Substitutions in a minibinder against a HAD family hydrolase

Our target is a HAD family hydrolase from Bacillales.

Target sequence: MIKAVIFDFDGTIVDTESLWYEVFKQILSEDYGFELGLEDFAKGIGTTDDILFNYIDSKLGIQINRESVQEKTEKAFQSQRDILILREGIQDLIEKCIEKGLKLGVASSSGREWVKHYLDHFGIEGHFQTIKTKEDVEKVKPDPALYIKALEEMGVEPEESLAIEDSVNGSIAAVQAGMHCAAVPNDVTHFLSFHEKVMRYKAFSEIPIDELIMGQGES

Starting minibinder: GARQAAFNRAQALLDEMNAIPDYEALTEEELEGHIAEILYELVDNADFASSDDPAERSVWMQLFAIYNELSVILYEKREEREARNR

Predicted structure:
């Protein structure tokens, strides 16, 4: 029986991962003639850029200029950040959770300014009782601290709450916090396997909120 | 102690995975087994990911990269099998 829902931000509320893929694909094609596949990019999700760059170096037989690629991709990402929109179905899910009287929160490995900028831009910041970001913790996901601090501020127990995630790192954090976890992968993360405790859905609309509120199979 | 034992276990798994010459040659059942084993270590040692000890961070990140790679391979094999069975 859930009383609260805590949303991941990047890749979940807003599909930042697809934009990162497109900017890496563009820069690597332009500077090295390397055609980055979505599957190749997915192999590096939740790891460091060095994992991806080691793969590219190996394929090309050279050492690419990593600082140049990182600088160019960051610049390209920031120049296109205004095209980012809410993932399909997120608004409806948030509205349904509000209608059902659930407490809402955000737990993000990203910075507070970044997260609050978009929540304010989309007009949804006011719905969230708590917003926990990298500044609130010593360790980000997969460490559970972001979720634990959100739960503490909301005054709910982990087993009374549902995490909404798109990523393996985030789902590990939610499981470690003792929460229920629903994963709705995006175009980048849909290749990946998830922990057996994670409930995987193709769309936010498929998450059975009413059943989770009633504690289906828990009474 | 317990943290060193957890690190040694994770390192041994990493060494085991690195010894496999071709992940593409693994069967779906073998991939599923390795994915589950690695995920157990990733969850059990989640605090290694941002540990102050670079060795702990490195082992966790390398296991996660392998986990991702195996996951992609498994996904592709399942897609190919389903396409053949149509």
């Amino acid at each position: 029986m859930i009383k609260a829902v805590i949303f991941d931000f990047d890749g979940t509320i807003v599909d930042t991962e697809s934009l990162w893929y497109e900017v890496f694909k563009q820069i690597l094609s332009e500077d090295y003639g390397f055609e980055l596949g979505l599957e190749d990019f997915a192999k590096g999700i939740g790891t460091t850029d060095d994992i991806l760059f080691n793969y590219i170096d190996s394929k090309l037989g050279i050492q690419i200029n990593r600082e140049s690629v990182q600088e160019k991709t960051e610049k390209a990402f920031q120049s296109q950040r205004d095209i980012l929109i809410l993932r399909e179905g997120i608004q409806d899910l948030i509205e349904k959770c509000i209608e059902k009287g659930l407490k809402l929160g955000v737990a993000s490995s990203s910075g507070r300014e970044w997260v609050k900028h978009y929540l304010d831009h989309f007009g949804i910041e006011g719905h969230f009782q708590t917003i926990k970001t990298k500044e609130d913790v010593e360790k980000v996901k997969p460490d559970p601290a972001l979720y634990i601090k959100a739960l503490e501020e909301m005054g709910v127990e982990p087993e009374e709450s549902l995490a909404i995630e798109d990523s393996v790192n985030g789902s590990i954090a939610a499981v470690q916090a003792g929460m229920h976890c629903a994963a709705v992968p995006n175009d980048v993360t849909h290749f990946l396997s998830f922990h057996e405790k994670v409930m995987r859905y193709k769309a936010f609309s498929e998450i059975p909120i009413d059943e989770l509120i009633m504690g289906q199979g828990e009474s | 102690g317990a943290r060193q034992a957890a690190f040694n276990r994770a390192q041994a798994l990493l060494d085991e995975m690195n010894a496999i010459p071709d992940y593409e040659a693994l069967t779906e059942e073998e991939l599923e087994g390795h994915i589950a084993e690695i995920l157990y270590e990733l969850v059990d040692n989640a605090d290694f990911a941002s540990s102050d000890d670079p060795a702990e961070r490195s082992v966790w990140m390398q296991l996660f990269a392998i986990y991702n790679e195996l996951s992609v391979i498994l996904y592709e094999k399942r897609e190919e099998r389903e396409a053949r069975n149509r």

All structures and binding outcomes here are computed predictions, with no experiment behind them.

We begin with Glu76Arg, on the binder's third helix, where the glutamate lies near another negative charge, the target's Glu39. Once arginine is introduced, the predicted interaction stays about the same. The repulsion gives way to a salt bridge with Glu39, but perhaps water screens this pair too well for it to matter. The template, meaning the best design so far, is still the starting sequence.

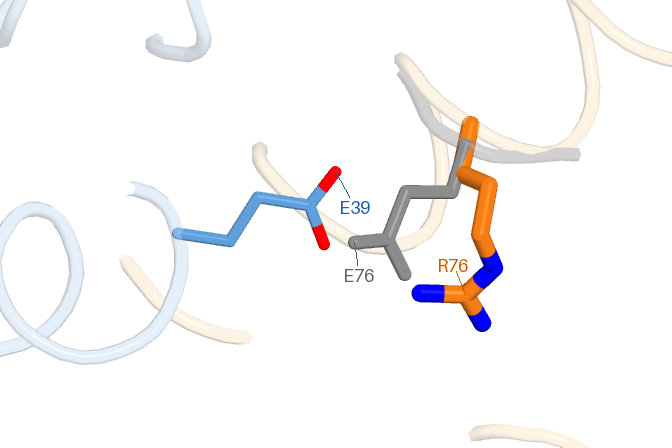
Glu76Arg beside the target's Glu39, with the old side chain in gray, the new one in orange and the target in blue. Dashes in these pictures mark polar contacts in a single prediction; the discussion ignores those that don't recur across predictions.

On the same helix, Tyr75Leu replaces a tyrosine that hydrogen-bonds to the target's His190 and rests against both His190 and Phe191. The predicted binding outcome, with the template as our point of comparison, is a large loss. Leucine keeps only the Phe191 contact, and farther away the binder's Leu39 parts from the target's Ile172. The site probably needs the reach of the ring, its hydroxyl, or both, so tyrosine stays.

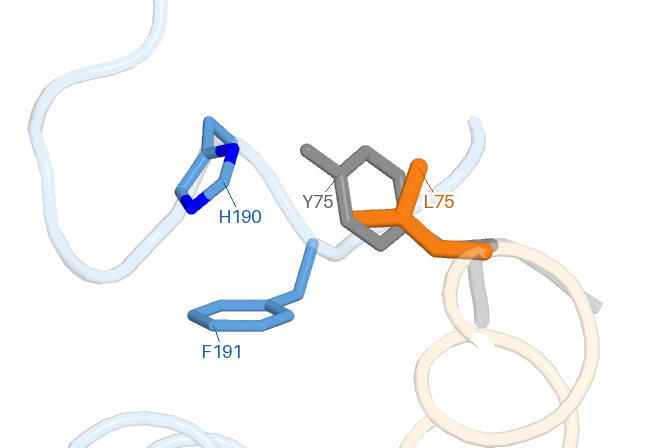
Tyr75Leu, with the target's His190 and Phe191.

Now consider Phe64Leu, earlier in that helix. The phenylalanine touches Gly46 and Thr47 in a target loop, and Val168 and Asn169 in a target helix. After this substitution, the binder shows a predicted gain in affinity over the template. Leucine lets go of Asn169 and holds on to the rest. A smaller hydrophobic side chain may fit here more comfortably than a rigid ring, and this mutant becomes the template.

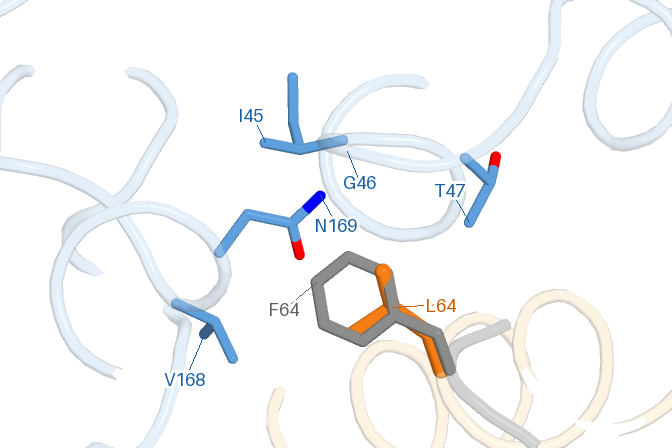
Phe64Leu among the target's Gly46, Thr47, Val168 and Asn169.

Leu64Gly removes that side chain, which has been lying against the target's Gly46, Thr47 and Val168. In terms of modelled binding, this is a step backward from the template. Glycine only grazes Thr47. It likely leaves a hollow at the interface, and its flexibility is also a liability within a helix. We keep leucine.

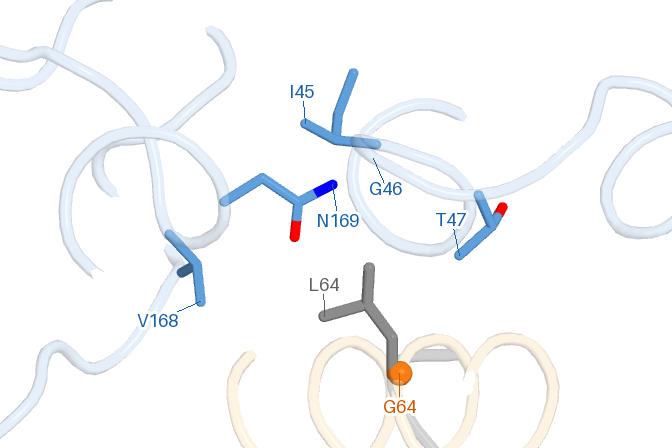
Leu64Gly, with the target's Gly46, Thr47 and Val168.

Ser71Arg changes a third-helix serine that touches the target's Leu192 and hydrogen-bonds to both the backbone and side chain of Ser193. The calculations predict that it greatly weakens binding. Arginine contacts both residues and still bonds to Ser193, but it loses the backbone bond and brings its positive charge near the target's Arg200. Neighboring contacts shift too. Crowding is a plausible cause, with repulsion adding to it, and the mutant is dropped.

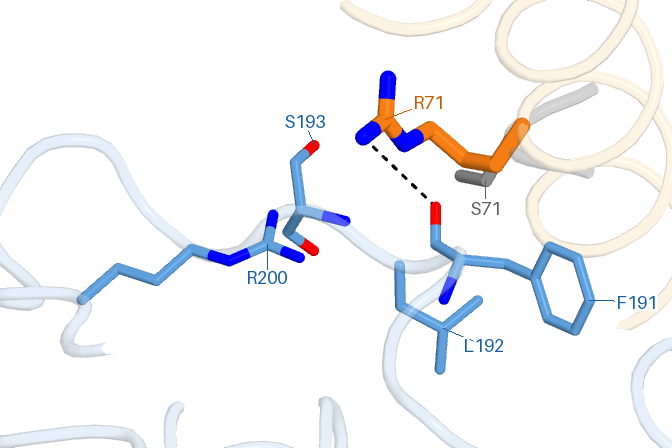
Ser71Arg, with the target's Leu192, Ser193 and Arg200.

Let us move to the second helix and Ser50Trp, where the serine touches Lys139 in a target loop. With tryptophan in place, the modelled interaction is essentially as strong as before. The new residue contacts the target's Lys139 and Val140 and hydrogen-bonds to the backbone of Val140 and Lys141. These added contacts do not explain the flat result, and the template keeps its serine.

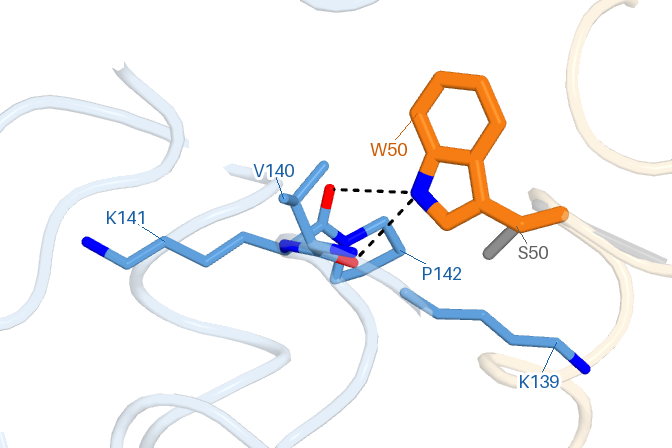
Ser50Trp beside the target's Lys139, Val140, Lys141 and Pro142.

Back on the third helix, we have Asn68Met. The asparagine hydrogen-bonds to the target backbone at Lys43 and Ile45, and leans on the target's Lys43 and Leu192. Set against the template, the computed outcome is a loss of binding. Methionine touches all of these residues but makes none of the hydrogen bonds, and the binder's Ser71 also loses its bonds to the target's Ser193. Some hydrophobic contacts appear along the second helix, apparently too little to pay for the lost polar ones. Asparagine stays.

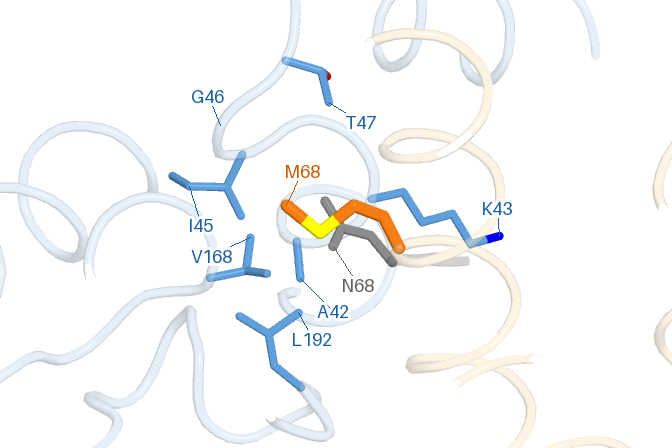
Asn68Met, with the target's Lys43, Ile45 and Leu192.

Leu64Ile puts an isomer in place of the leucine that meets the target's Gly46, Thr47 and Val168. After this change, the binder is expected to lose affinity relative to the template. Isoleucine reaches only Thr47. Other contacts come and go, and among the losses is a hydrogen bond from the binder's Ser71 to the target's Ser193. Because isoleucine branches right next to the backbone, it probably cannot fill the space as leucine does. Shape seems to count here along with size, and leucine remains.

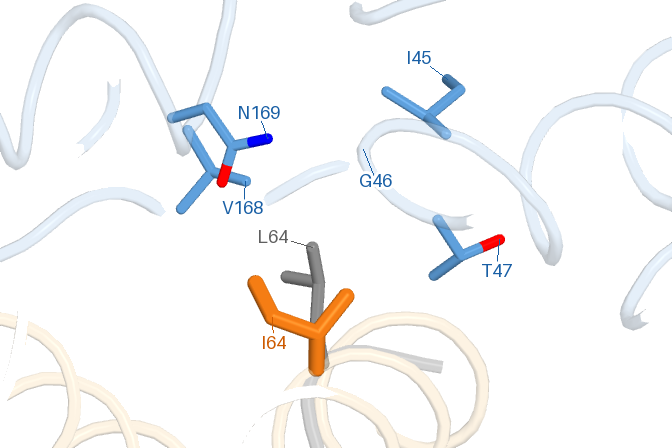
Leu64Ile, shown with the target's Gly46, Thr47 and Val168.

Val43Met is on the second helix. The valine sits against Ile172 and Gln176 of a target helix, and its backbone hydrogen-bonds to Gln176. In terms of predicted binding, this substitution is an improvement over the template. Methionine preserves those interactions and extends to the target's Val175 and His195. Its long, flexible side chain presumably covers surface that valine cannot reach. The template now carries both Phe64Leu and Val43Met.

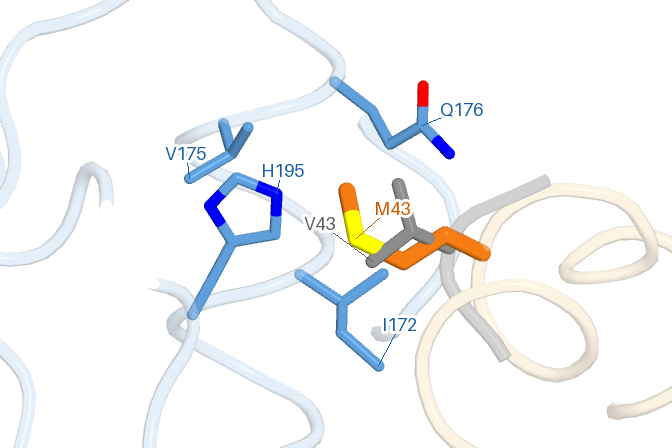
Val43Met among the target's Ile172, Val175, Gln176 and His195.

Glu76Arg comes up again on this new template, where the glutamate still lies close to the target's Glu39. The substitution is predicted to leave binding about unchanged. The salt bridge forms again, while the binder's Tyr75 loses its hydrogen bond to the target's His190. These could offset each other, although the earlier mutant suggests that the bridge is simply worth little. We stay with glutamate.

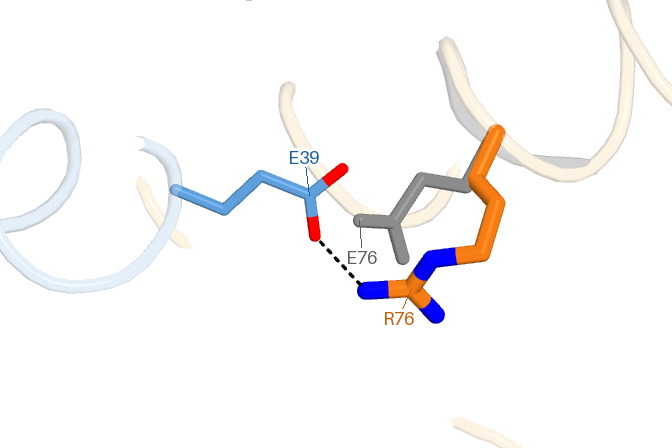
Glu76Arg and the target's Glu39.

Asn68Asp swaps an amide for a carboxylate at the residue that bonds to the target backbone at Lys43 and Ile45. Once aspartate is introduced, the predicted interaction weakens sharply. The Ile45 bond survives, as does contact with the target's Lys43 and Leu192, but the Lys43 backbone bond is gone, and the binder's Ser71 loosens its hold on the target's Ser193. Aspartate's side chain cannot donate a hydrogen bond, and its charge is costly to bury, which may explain why so similar a shape fares so differently. It is not carried forward.

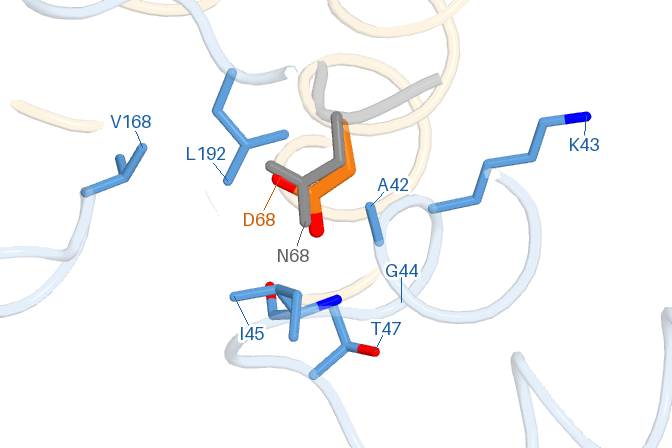
Asn68Asp, with the target's Lys43, Ile45 and Leu192.

Asn68Trp puts a large ring in place of the same asparagine, with its bonds to the target's Lys43 and Ile45. Compared with the template, the modelled binding outcome is a loss. Tryptophan spreads over the target's Ala42, Ile45, Gly46, Thr189 and Leu192 without making those backbone bonds. The binder's Glu24 gains a salt bridge to the target's Lys43, while its Leu39, Ala46 and Met61 give up old contacts. Again, broader contact seems a poor substitute for a well-placed amide, and the template stands.

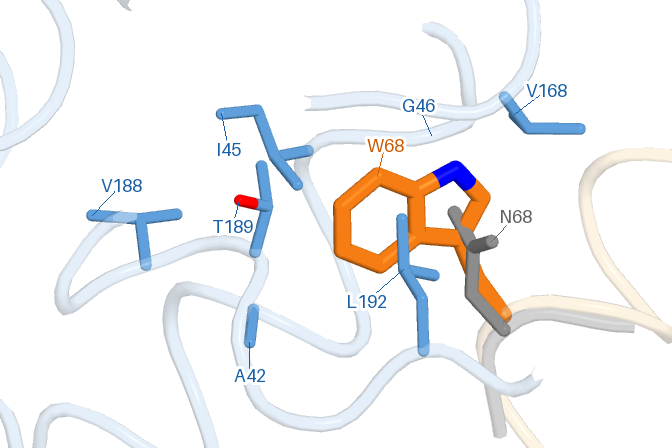
Asn68Trp among the target's Ala42, Ile45, Gly46, Thr189 and Leu192.

Phe7His takes us to the first helix, where the phenylalanine has no lasting contact with the target. After the substitution, the binder's predicted affinity is on a par with the template's. Histidine makes no lasting contact either. The binder's Arg3 comes near the like-charged target Lys139, and its Ser71 sits less snugly against the target's Ser193, seemingly at little cost. Position 7 is probably too remote to matter much, and phenylalanine is retained.

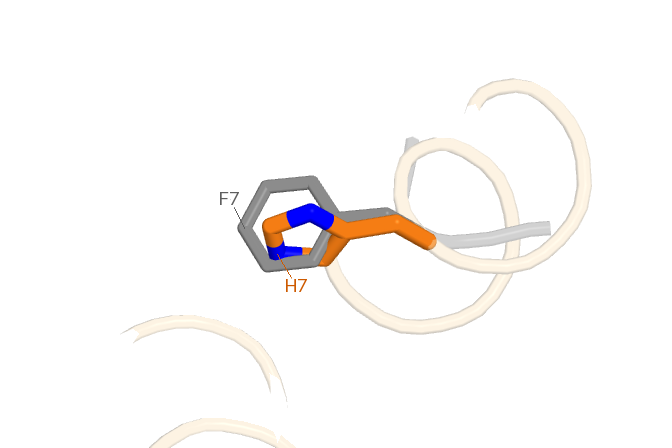
Phe7His, with no target residue near enough to draw.

Asp53Asn neutralizes an aspartate in a binder loop, also without a stable partner on the target. As far as computed binding goes, it is neither a gain nor a loss. Asparagine finds no partner either, so the target likely feels little of this charge. The template is unchanged.

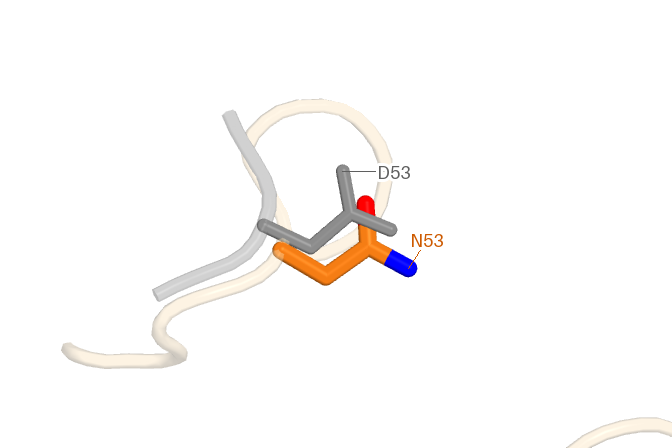
Asp53Asn, with no target residue within drawing range.

Ser71Tyr returns us to the serine that nestles against the target's Leu192 and Ser193 and hydrogen-bonds to the latter. Here the prediction is for much weaker binding. Tyrosine touches the target's Phe191, Leu192 and Ser193, but the hydrogen bonds vanish, and the binder's Leu39 loses the target's Ile172. Its hydroxyl probably sits too far out to stand in for serine's. Together with the arginine mutant, this suggests a tight spot suited to a small polar residue, and serine stays.

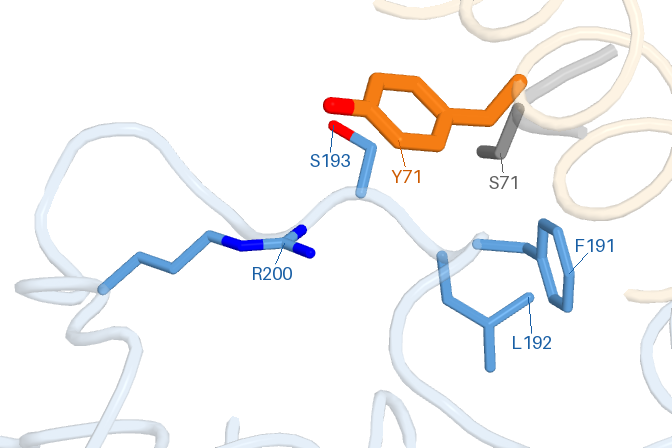
Ser71Tyr, with the target's Phe191, Leu192 and Ser193.

Ser50Trp now recurs with Met43 present in the binder, again replacing a serine that touches the target's Lys139. Once it is introduced, the interaction holds at about the same predicted strength. As before, tryptophan adds contact with the target's Val140 and bonds to the backbone of Val140 and Lys141. Perhaps those bonds merely replace ones to water. The substitution is left out.

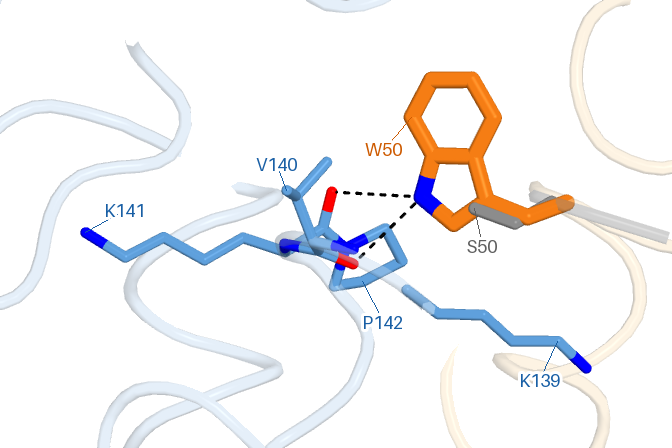
Ser50Trp alongside the target's Lys139, Val140 and Lys141.

Glu76Met puts an uncharged side chain in place of the glutamate near the target's Glu39. Relative to the template, the predicted binding outcome is a wash. Methionine removes the repulsion and settles against the target's Glu39 and Phe191. Negative, positive and neutral residues have all fared alike, so this position appears tolerant, and the template keeps glutamate.

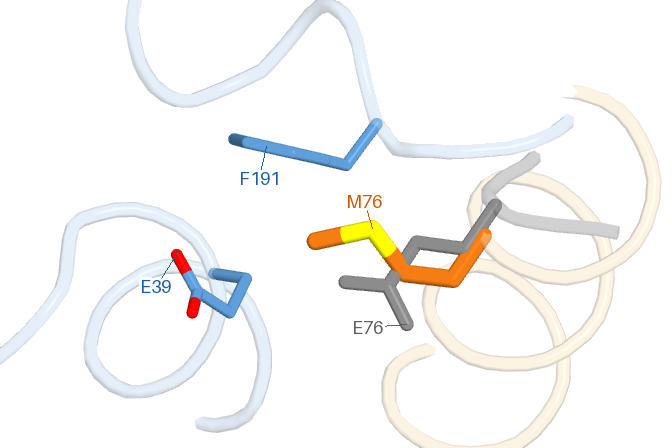
Glu76Met, with the target's Glu39 and Phe191.

The best design overall therefore carries Phe64Leu and Val43Met. It is predicted to bind far better than the starting design, and its interface is modelled with confidence.

Final sequence: GARQAAFNRAQALLDEMNAIPDYEALTEEELEGHIAEILYELMDNADFASSDDPAERSVWMQLLAIYNELSVILYEKREEREARNR

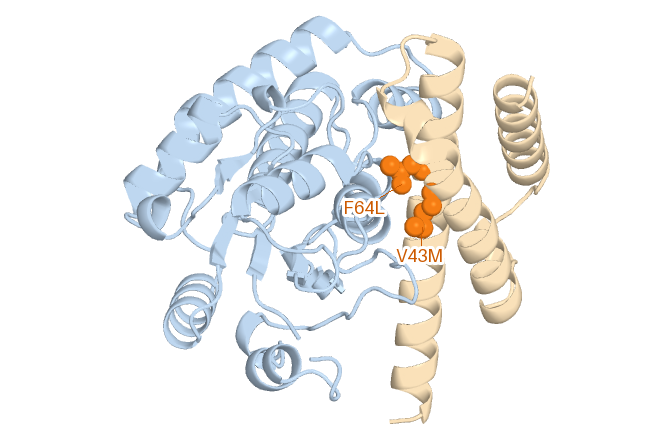
The final complex, with the target in pale blue, the binder in pale orange and the binder's Met43 and Leu64 side chains as orange spheres.

So what does this target want from a binder? The predictions favor an interface carried by the second and third helices, with hydrophobic side chains matched to their sites. At binder position 43 they favor the reach of methionine across the target's Ile172, Val175, Gln176 and His195. At position 64 they favor medium-sized leucine over an aromatic ring, a beta-branched isomer or no side chain at all.

They also favor keeping the binder's polar anchors: a neutral amide at 68 for the target backbone at Lys43 and Ile45, a small hydroxyl at 71 for the target's Ser193, and tyrosine at 75 for the target's His190 and Phe191. The changes they most strongly warn against are aspartate at 68, bulk at 71 and leucine at 75, while the substitutions tried at 7, 50, 53 and 76 make little difference. Above all, they favor a close fit that leaves those anchoring hydrogen bonds intact, since added contacts alone often bring no predicted gain.